A phenylalanine on a beta strand, flanked by aliphatic side chains and an acidic stretch of helix, marked the binding site on the target, an HTH asnC-type domain-containing protein.

Target sequence: MPYLTCVMTTEADLALISLLRENARASTADLARRLGVSRTTVQSRIEKLEKRGVIEGYTVRIAPEFERDLVRAHVLVTALPKLAPKVETALRSMMAVRTLHSVSGHFDMIVVVEAPSIQELDAVLDRIGALEGVERTMFSIILSTRIDR

Starting minibinder, 64 residues: MTMLEFYEMYYASAQEQLRRLNAMLARPEELSGGGIRAIERVVAELNELAEQLERKMAAERAKQ

This is the structural model for those sequences.
Amino acid sequence: MPYLTCVMTTEADLALISLLRENARASTADLARRLGVSRTTVQSRIEKLEKRGVIEGYTVRIAPEFERDLVRAHVLVTALPKLAPKVETALRSMMAVRTLHSVSGHFDMIVVVEAPSIQELDAVLDRIGALEGVERTMFSIILSTRIDR
Amino acid sequence: MTMLEFYEMYYASAQEQLRRLNAMLARPEELSGGGIRAIERVVAELNELAEQLERKMAAERAKQ
Repeated sequence: MPYLTCVMTTEADLALISLLRENARASTADLARRLGVSRTTVQSRIEKLEKRGVIEGYTVRIAPEFERDLVRAHVLVTALPKLAPKVETALRSMMAVRTLHSVSGHFDMIVVVEAPSIQELDAVLDRIGALEGVERTMFSIILSTRIDR
Repeated sequence: MTMLEFYEMYYASAQEQLRRLNAMLARPEELSGGGIRAIERVVAELNELAEQLERKMAAERAKQ
């Protein structure tokens, strides 16, 4: 019974999601016009996507000149395979960790860290290096984010 | 891997970044004014971090 209500993401749903990714504040009238459907259909589709968790939420992007002066760093991490899940759990608990990617290649993880000062970044790097299972790390300070789509 | 080894890796990374950024500053005509200020800020931050790493490495070496 639970899977009788499982709905695959349709091409129509993907088109709607694409338009919302361009402008989450697009009106239902504009979305309906672009999709060739009624406003009621747009509203129903959005509601279903939200209830099913396909749309997890919405956020804002703040212009760089209005953000605090944060120190950002890109940290590459190699971890012992048996301990990689434990390392990920620890990184997830660190508020300074803004992004965590599991990757292929010479490193296992790419971590983006934000800290209010270089002293705080130093402390974050210490914590990462001290995590059980972490074998190698390398970091680079981010000069600027040139593209962020 | 030991904390000394992590500090040595972090220090090497900081020094390579400093080398590259200072090379960029040597050709300022290729940079915008905003780009120069960002690089100078990060150079200052990396120098401060490198000093802390030097102290940490010295402290770890004294334990061995």

The binder's first helix lay along the strand carrying that residue, target Phe139, while its second helix reached across to target Ile118, Asp122 and Asp126. Every structure and outcome here was computed, and nothing was measured. Each step mutated the best design so far, called the parent.

Step 1 made L21I/R41V. Binder Leu21 had rested against target Leu143, which binder Arg41 only grazed. It seemed that the pair, placed in the parent, was unfavorable to predicted binding, and it was dropped. The variant could not be placed reliably on the target, so no contacts showed which mutation was responsible.

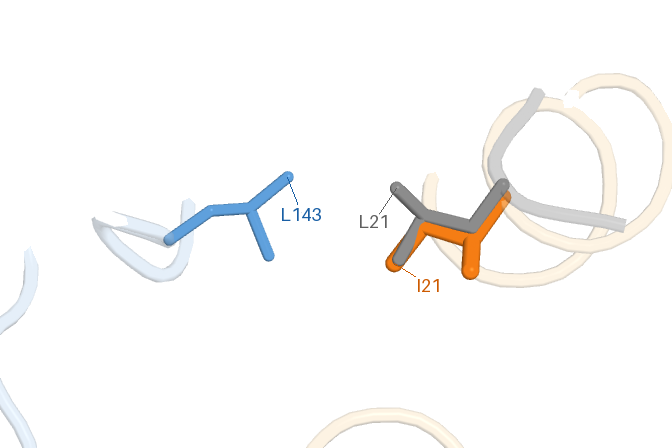
L21I beside target Leu143, with the old side chain in gray, the new one in orange and the target in blue. Here and below, any dashes link polar atoms that lie close in one sampled model; a bond that most other predictions lack is treated as absent in the text.

Step 2 tried Y10R/L46M. Binder Tyr10 had touched target Leu125, Thr137 and Phe139, hydrogen bonding to Thr137 and the Leu125 backbone, while binder Leu46 lay against target Phe139 and Ile141. Per the model, the pair probably lowered affinity sharply, and the parent stayed. No trustworthy complex emerged. Disturbing two neighbors of Phe139 at once may have been too much for this parent.

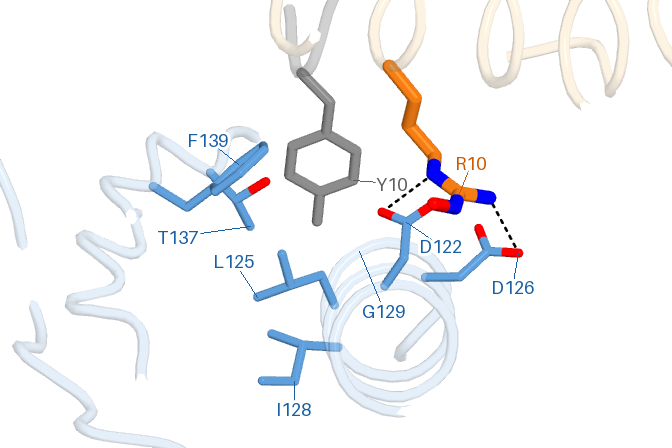
Y10R among target Asp122, Leu125, Asp126, Thr137 and Phe139.

Step 3 introduced S13Q in the first helix, where the serine had touched target Phe139 and hydrogen bonded to its backbone. It appeared that S13Q left predicted affinity higher, and the variant became the parent. Gln13 kept both interactions, added a hydrogen bond to the backbone of target Thr137 and leaned on Met138. A glutamine amide can both donate and accept hydrogen bonds, and its longer reach probably let it bridge two points on the strand.

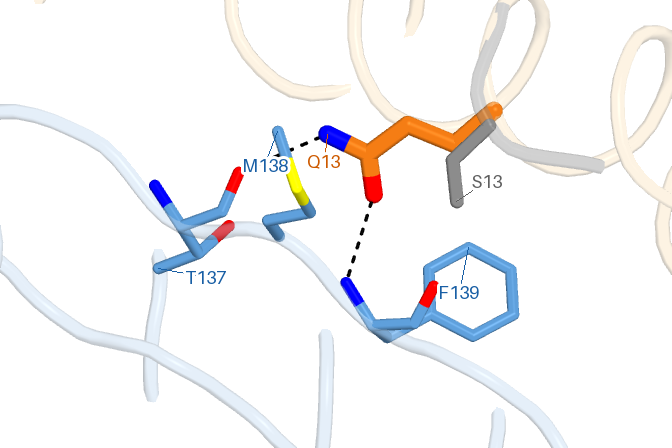
S13Q alongside target Thr137, Met138 and Phe139.

Step 4 made I39Q/Q52E in the second helix, where Ile39 had brushed target Leu143 and Gln52 had brushed target Asp122. The pair seemed inconsequential for predicted binding and was not kept. Gln39 remained marginal, Glu52 put a negative charge near Asp122, and binder Arg41 lost a hydrogen bond to the Leu143 backbone. These apparent drawbacks may have been too peripheral to matter.

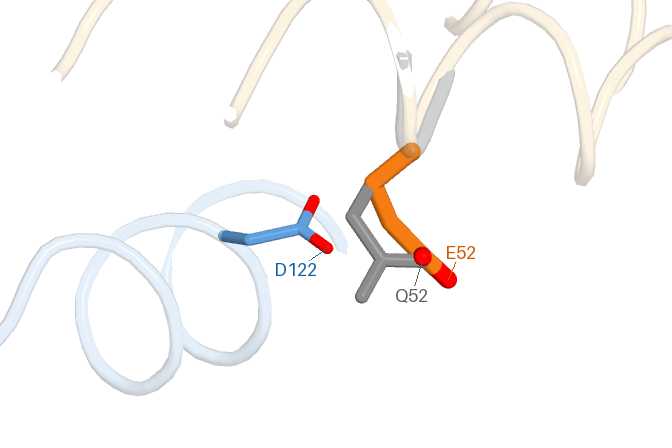
Q52E near target Asp122.

Step 5 tested Q13H, replacing the glutamine that bonded to the backbone of target Thr137 and Phe139. Per the model, this probably cut affinity severely, so Gln13 stayed. No dependable binding mode was found. The rigid histidine ring presumably could not meet the strand as either serine or glutamine had.

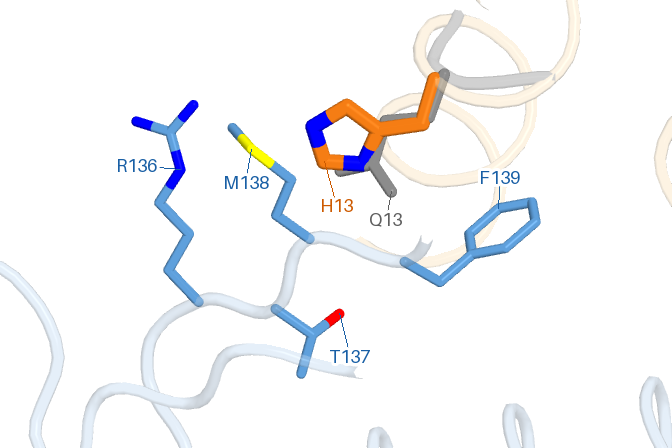
Q13H overlaid on the parent's pose, with target Arg136, Thr137, Met138 and Phe139.

Step 6 combined E48W/K56N. Binder Glu48 had lain against target Ile118 and hydrogen bonded to Gln119, while binder Lys56 formed salt bridges with target Asp122 and Asp126. It appeared that the pair left predicted affinity far lower, and it was discarded. The variant's position was uncertain. Losing the positive charge, adding a bulky indole, or both could have been responsible.

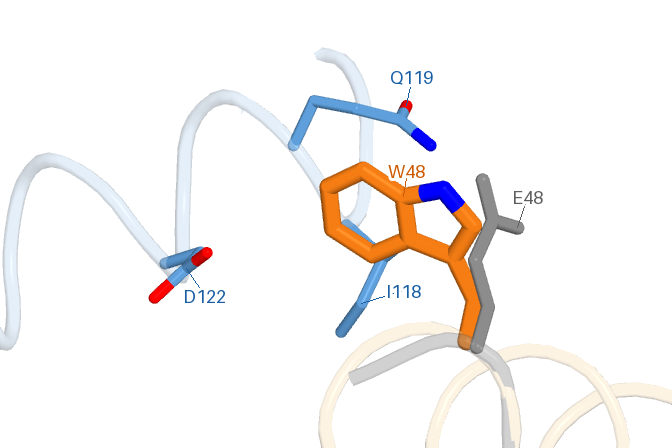
E48W overlaid on the parent's pose, with target Ile118, Gln119 and Asp122.

Step 7 made Y10M/E48N, exchanging the binder tyrosine that bonded to target Leu125 and Thr137 and the glutamate that bonded to target Gln119. In the parent, the pair seemed highly unfavorable to modelled binding, and it was set aside. No reliable complex was obtained. Methionine lacks the tyrosine hydroxyl and asparagine is shorter than glutamate, so either might have broken polar contacts.

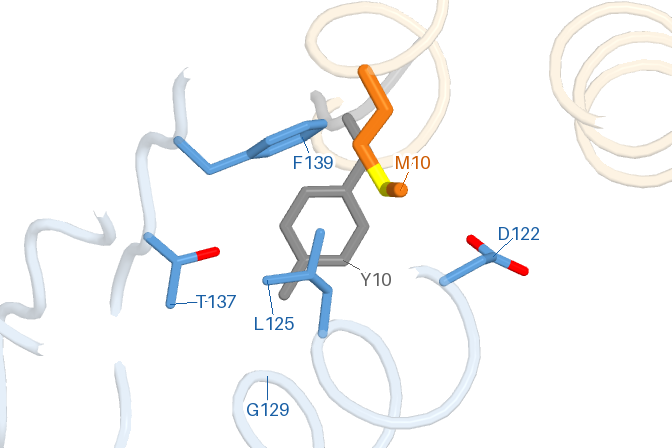
Y10M among target Asp122, Leu125, Gly129, Thr137 and Phe139.

Step 8 tried K56R at the binder lysine that bridged target Asp122 and Asp126. Per the model, it probably did not alter affinity, and lysine was retained. Arg56 paired only with Asp122, but binder Tyr7 gained a hydrogen bond to Asp126, and binder Tyr10 traded its bond to target Leu125 for one to Asp122. Gains and losses apparently balanced.

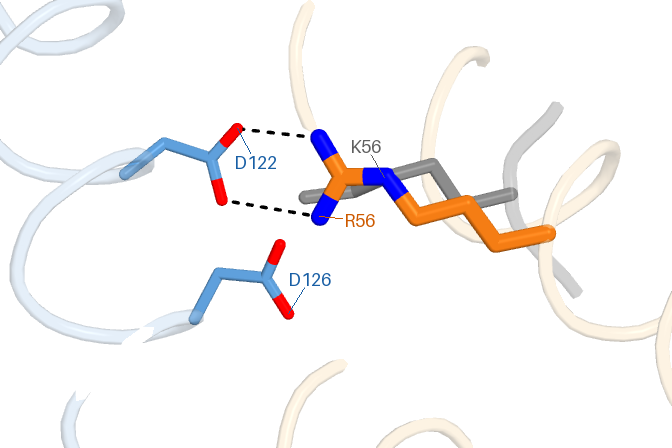
K56R facing target Asp122 and Asp126.

Step 9 placed L46P in the second helix, where the leucine had sat against target Phe139 and Ile141. The mutation appeared to leave predicted affinity much lower and was rejected. The model found no convincing placement. Proline lacks the backbone NH that a helix needs, so it probably distorted the helix as well as shrinking a hydrophobic contact.

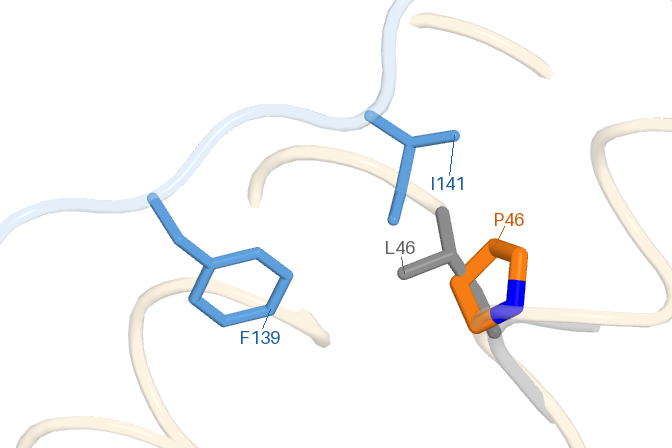
L46P overlaid on the parent's pose, with target Phe139 and Ile141.

Step 10 made L49A/L53Q. Binder Leu49 had nestled among target Ile118, Asp122 and Phe139, whereas binder Leu53 merely skimmed Asp122. The pair seemed strongly unfavorable to predicted binding, and the parent stood. With no credible complex to inspect, a cavity left by alanine was a plausible cause, though the effect of Gln53 could not be separated.

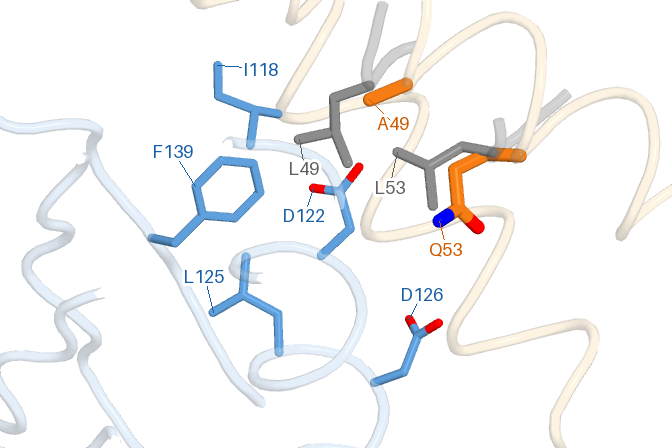
L49A/L53Q with target Ile118, Asp122, Leu125, Asp126 and Phe139.

Step 11 tested Y7H/L53D. Binder Tyr7 had leaned on target Asp126, and binder Leu53 sat at the fringe of target Asp122. Per the model, the pair probably reduced affinity greatly, and it was not carried forward. Its contacts could not be read with confidence. An aspartate beside the acidic helix may have been repelled, and losing the tyrosine may also have mattered.

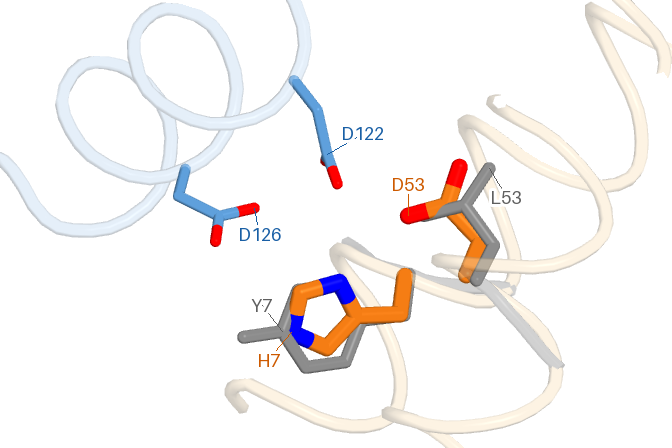
Y7H/L53D overlaid on the parent's pose, with target Asp122 and Asp126.

Step 12 introduced F6R/M9D in the first helix, where Phe6 had covered target Gly129 and Val134 and Met9 had touched target Thr137. It appeared that the pair left predicted affinity higher, and this became the parent. Arg6 formed a salt bridge with target Asp126 and lay over Gly129 and Ala130, while Asp9 paired with target Arg136. Elsewhere, binder Tyr7 gained a hydrogen bond to Asp126, and binder Leu46 lost touch with target Phe139. Matching the target's charges probably helped, although neither mutation was tested alone.

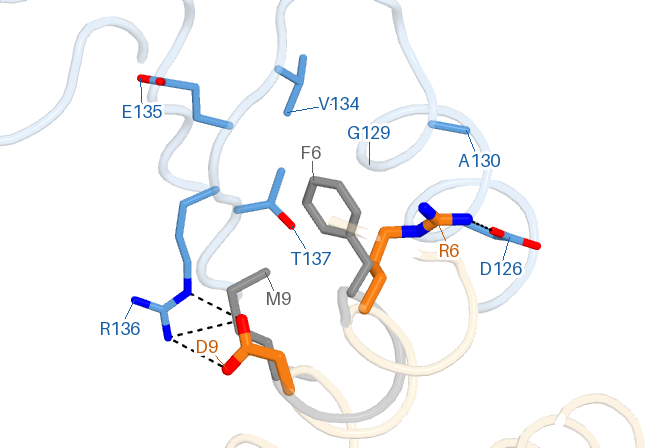
F6R/M9D with target Asp126, Gly129, Ala130, Val134, Arg136 and Thr137.

Step 13 made E45R/L46F. Binder Glu45 had contacted target Val71 and Ile118, and binder Leu46 target Ile141. The pair seemed unfavorable to computed binding and was dropped. Arg45 added hydrogen bonds to the backbone of target Arg68 and Asp69, and Phe46 reached target Phe139. However, binder Gln17 lost its bond to the Ile141 backbone, and binder Tyr10 no longer rested on target Thr137. The larger side chains may have gained their contacts by nudging the first helix off the strand.

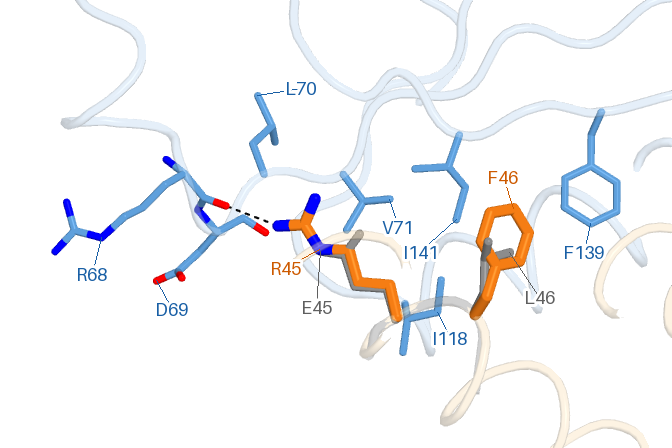
E45R/L46F with target Arg68, Asp69, Val71, Ile118, Phe139 and Ile141.

Step 14 tried Y10V/V42K. Binder Tyr10 had still engaged target Leu125, Thr137 and Phe139, and binder Val42 sat against target Ile141 and Leu143. Per the model, the pair probably weakened affinity drastically, and the parent was kept. No secure placement resulted. Valine may have been too short to replace tyrosine, or lysine poorly suited to a hydrophobic patch.

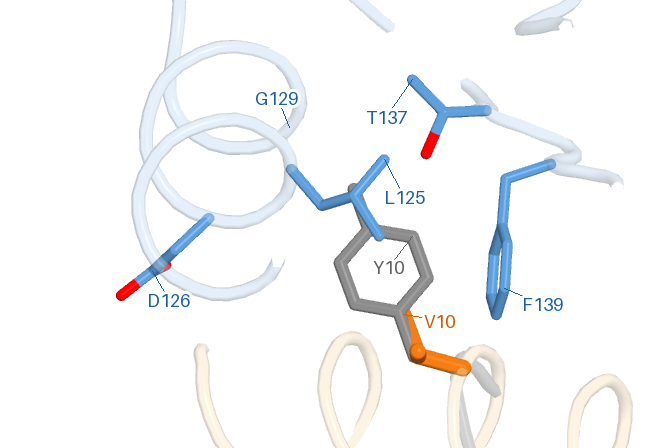
Y10V overlaid on the parent's pose, with target Leu125, Asp126, Thr137 and Phe139.

Step 15 made Y10R/E45D, replacing the tyrosine that bonded to target Leu125 and Thr137 and the glutamate that touched target Val71 and Ile118. The pair appeared to leave predicted affinity higher and was adopted. Arg10 formed salt bridges with target Asp122 and Asp126 while staying against Leu125 and Phe139, and Asp45 kept only Ile118. Binder Leu46 regained Phe139 and binder Gln52 bonded to Asp122, though binder Tyr7 let go of Asp126.

Arginine plausibly suited this spot because its stem could cover hydrophobic surface while its tip reached the acids. Yet Y10R had also been part of the heavy loss in step 2. Its value therefore probably depended on the accompanying mutation or on the Arg6, Asp9 and Gln13 the binder had since acquired.

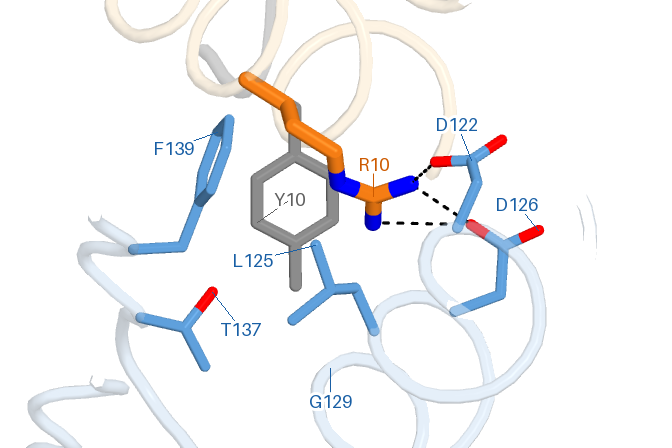
Y10R with target Asp122, Leu125, Asp126, Gly129, Thr137 and Phe139.

Step 16 tested R10I/D45I, at the binder arginine that bridged target Asp122 and Asp126 and the aspartate beside target Ile118. In this parent the pair seemed unfavorable to predicted binding, and it was not kept. Ile10 touched only target Phe139, Ile45 reached target Val71 as well as Ile118, and binder Leu49 slipped off Ile118. The extra hydrophobic contact probably could not repay the lost salt bridges.

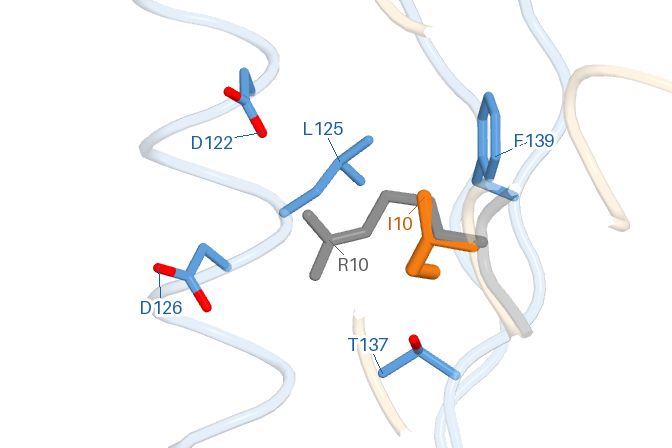
R10I among target Asp122, Leu125, Asp126, Thr137 and Phe139.

Step 17 combined A14T/L46M. Binder Ala14 had just grazed target Phe139, and binder Leu46 lay against both Phe139 and Ile141. Per the model, the pair probably did not change affinity, so the parent stayed. Thr14 remained peripheral and Met46 kept the leucine's partners. A flexible hydrophobic residue of similar size was apparently tolerated here, although it had shared in the loss at step 2.

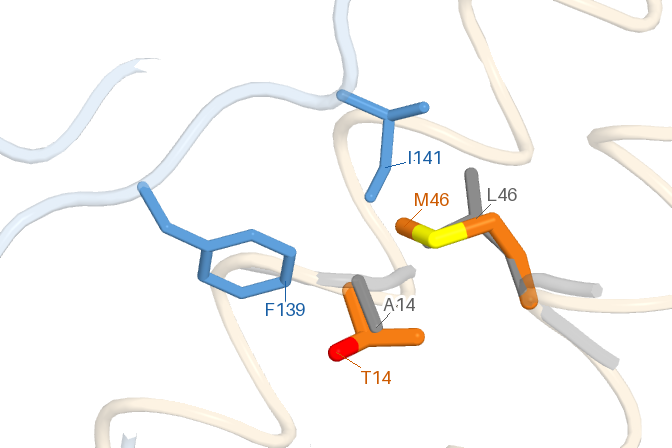
A14T/L46M beside target Phe139 and Ile141.

Step 18 made R41Q, where the binder arginine had only glanced off target Arg68. It appeared that R41Q left predicted affinity where it was, and it was not adopted. Gln41 made no consistent contact with the target, suggesting that the position contributed little.

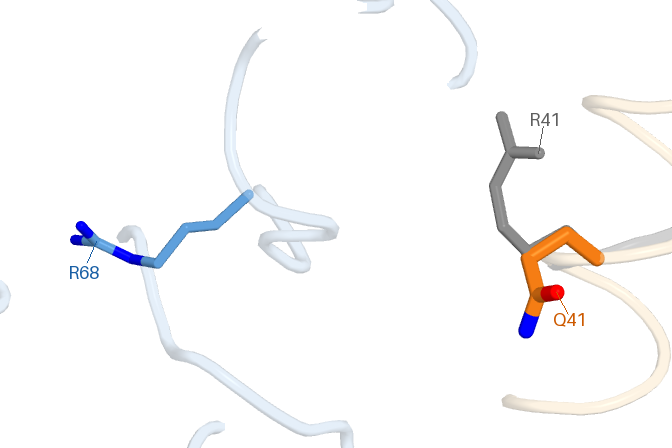
R41Q near target Arg68.

The best design overall came from step 15 and carried F6R/M9D/Y10R/S13Q/E45D. It was predicted to bind far better than the starting design, with a confidently modelled interface.

Final sequence: MTMLERYEDRYAQAQEQLRRLNAMLARPEELSGGGIRAIERVVADLNELAEQLERKMAAERAKQ

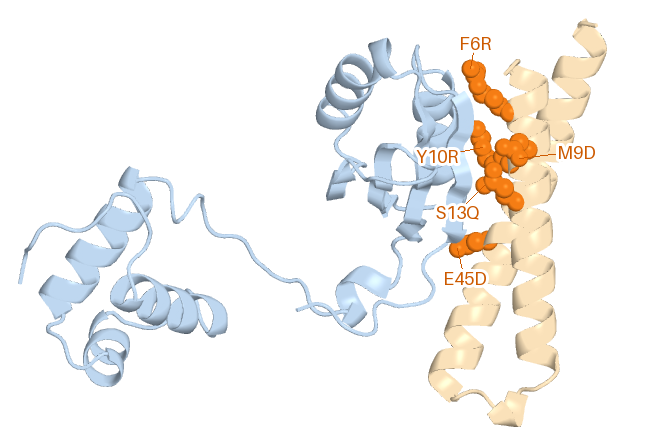
The whole final complex, with the target in pale blue, the binder in pale orange and the side chains that differ from the start as orange spheres.

The predictions favored a binder that combined backbone hydrogen bonds, a hydrophobic center and matched charges. Along the target strand, they favored amides at binder positions 13 and 17, which together bonded to the backbone of Thr137, Phe139 and Ile141. Over target Ile118, Phe139, Ile141 and Leu143, the best design kept aliphatic side chains at binder positions 21, 42, 46 and 49, with methionine tolerated at 46. For charge, the predictions favored long positive residues at binder positions 10 and 56, facing target Asp122 and Asp126, and an acid at position 9, facing target Arg136. Binder Glu48 and Gln52 added hydrogen bonds to the target helix, while Arg6 ended up against target Gly129 without its earlier salt bridge.

The predictions disfavored histidine at binder position 13 and proline at 46. Less certainly, because the mutations came in pairs, they disfavored aliphatic residues at 10, lysine at 42, alanine at 49, polar residues at 53, replacing Glu48 and removing the charge at 56. They also gave no reward for new contacts on the second helix when the first helix lost part of its hold on the strand.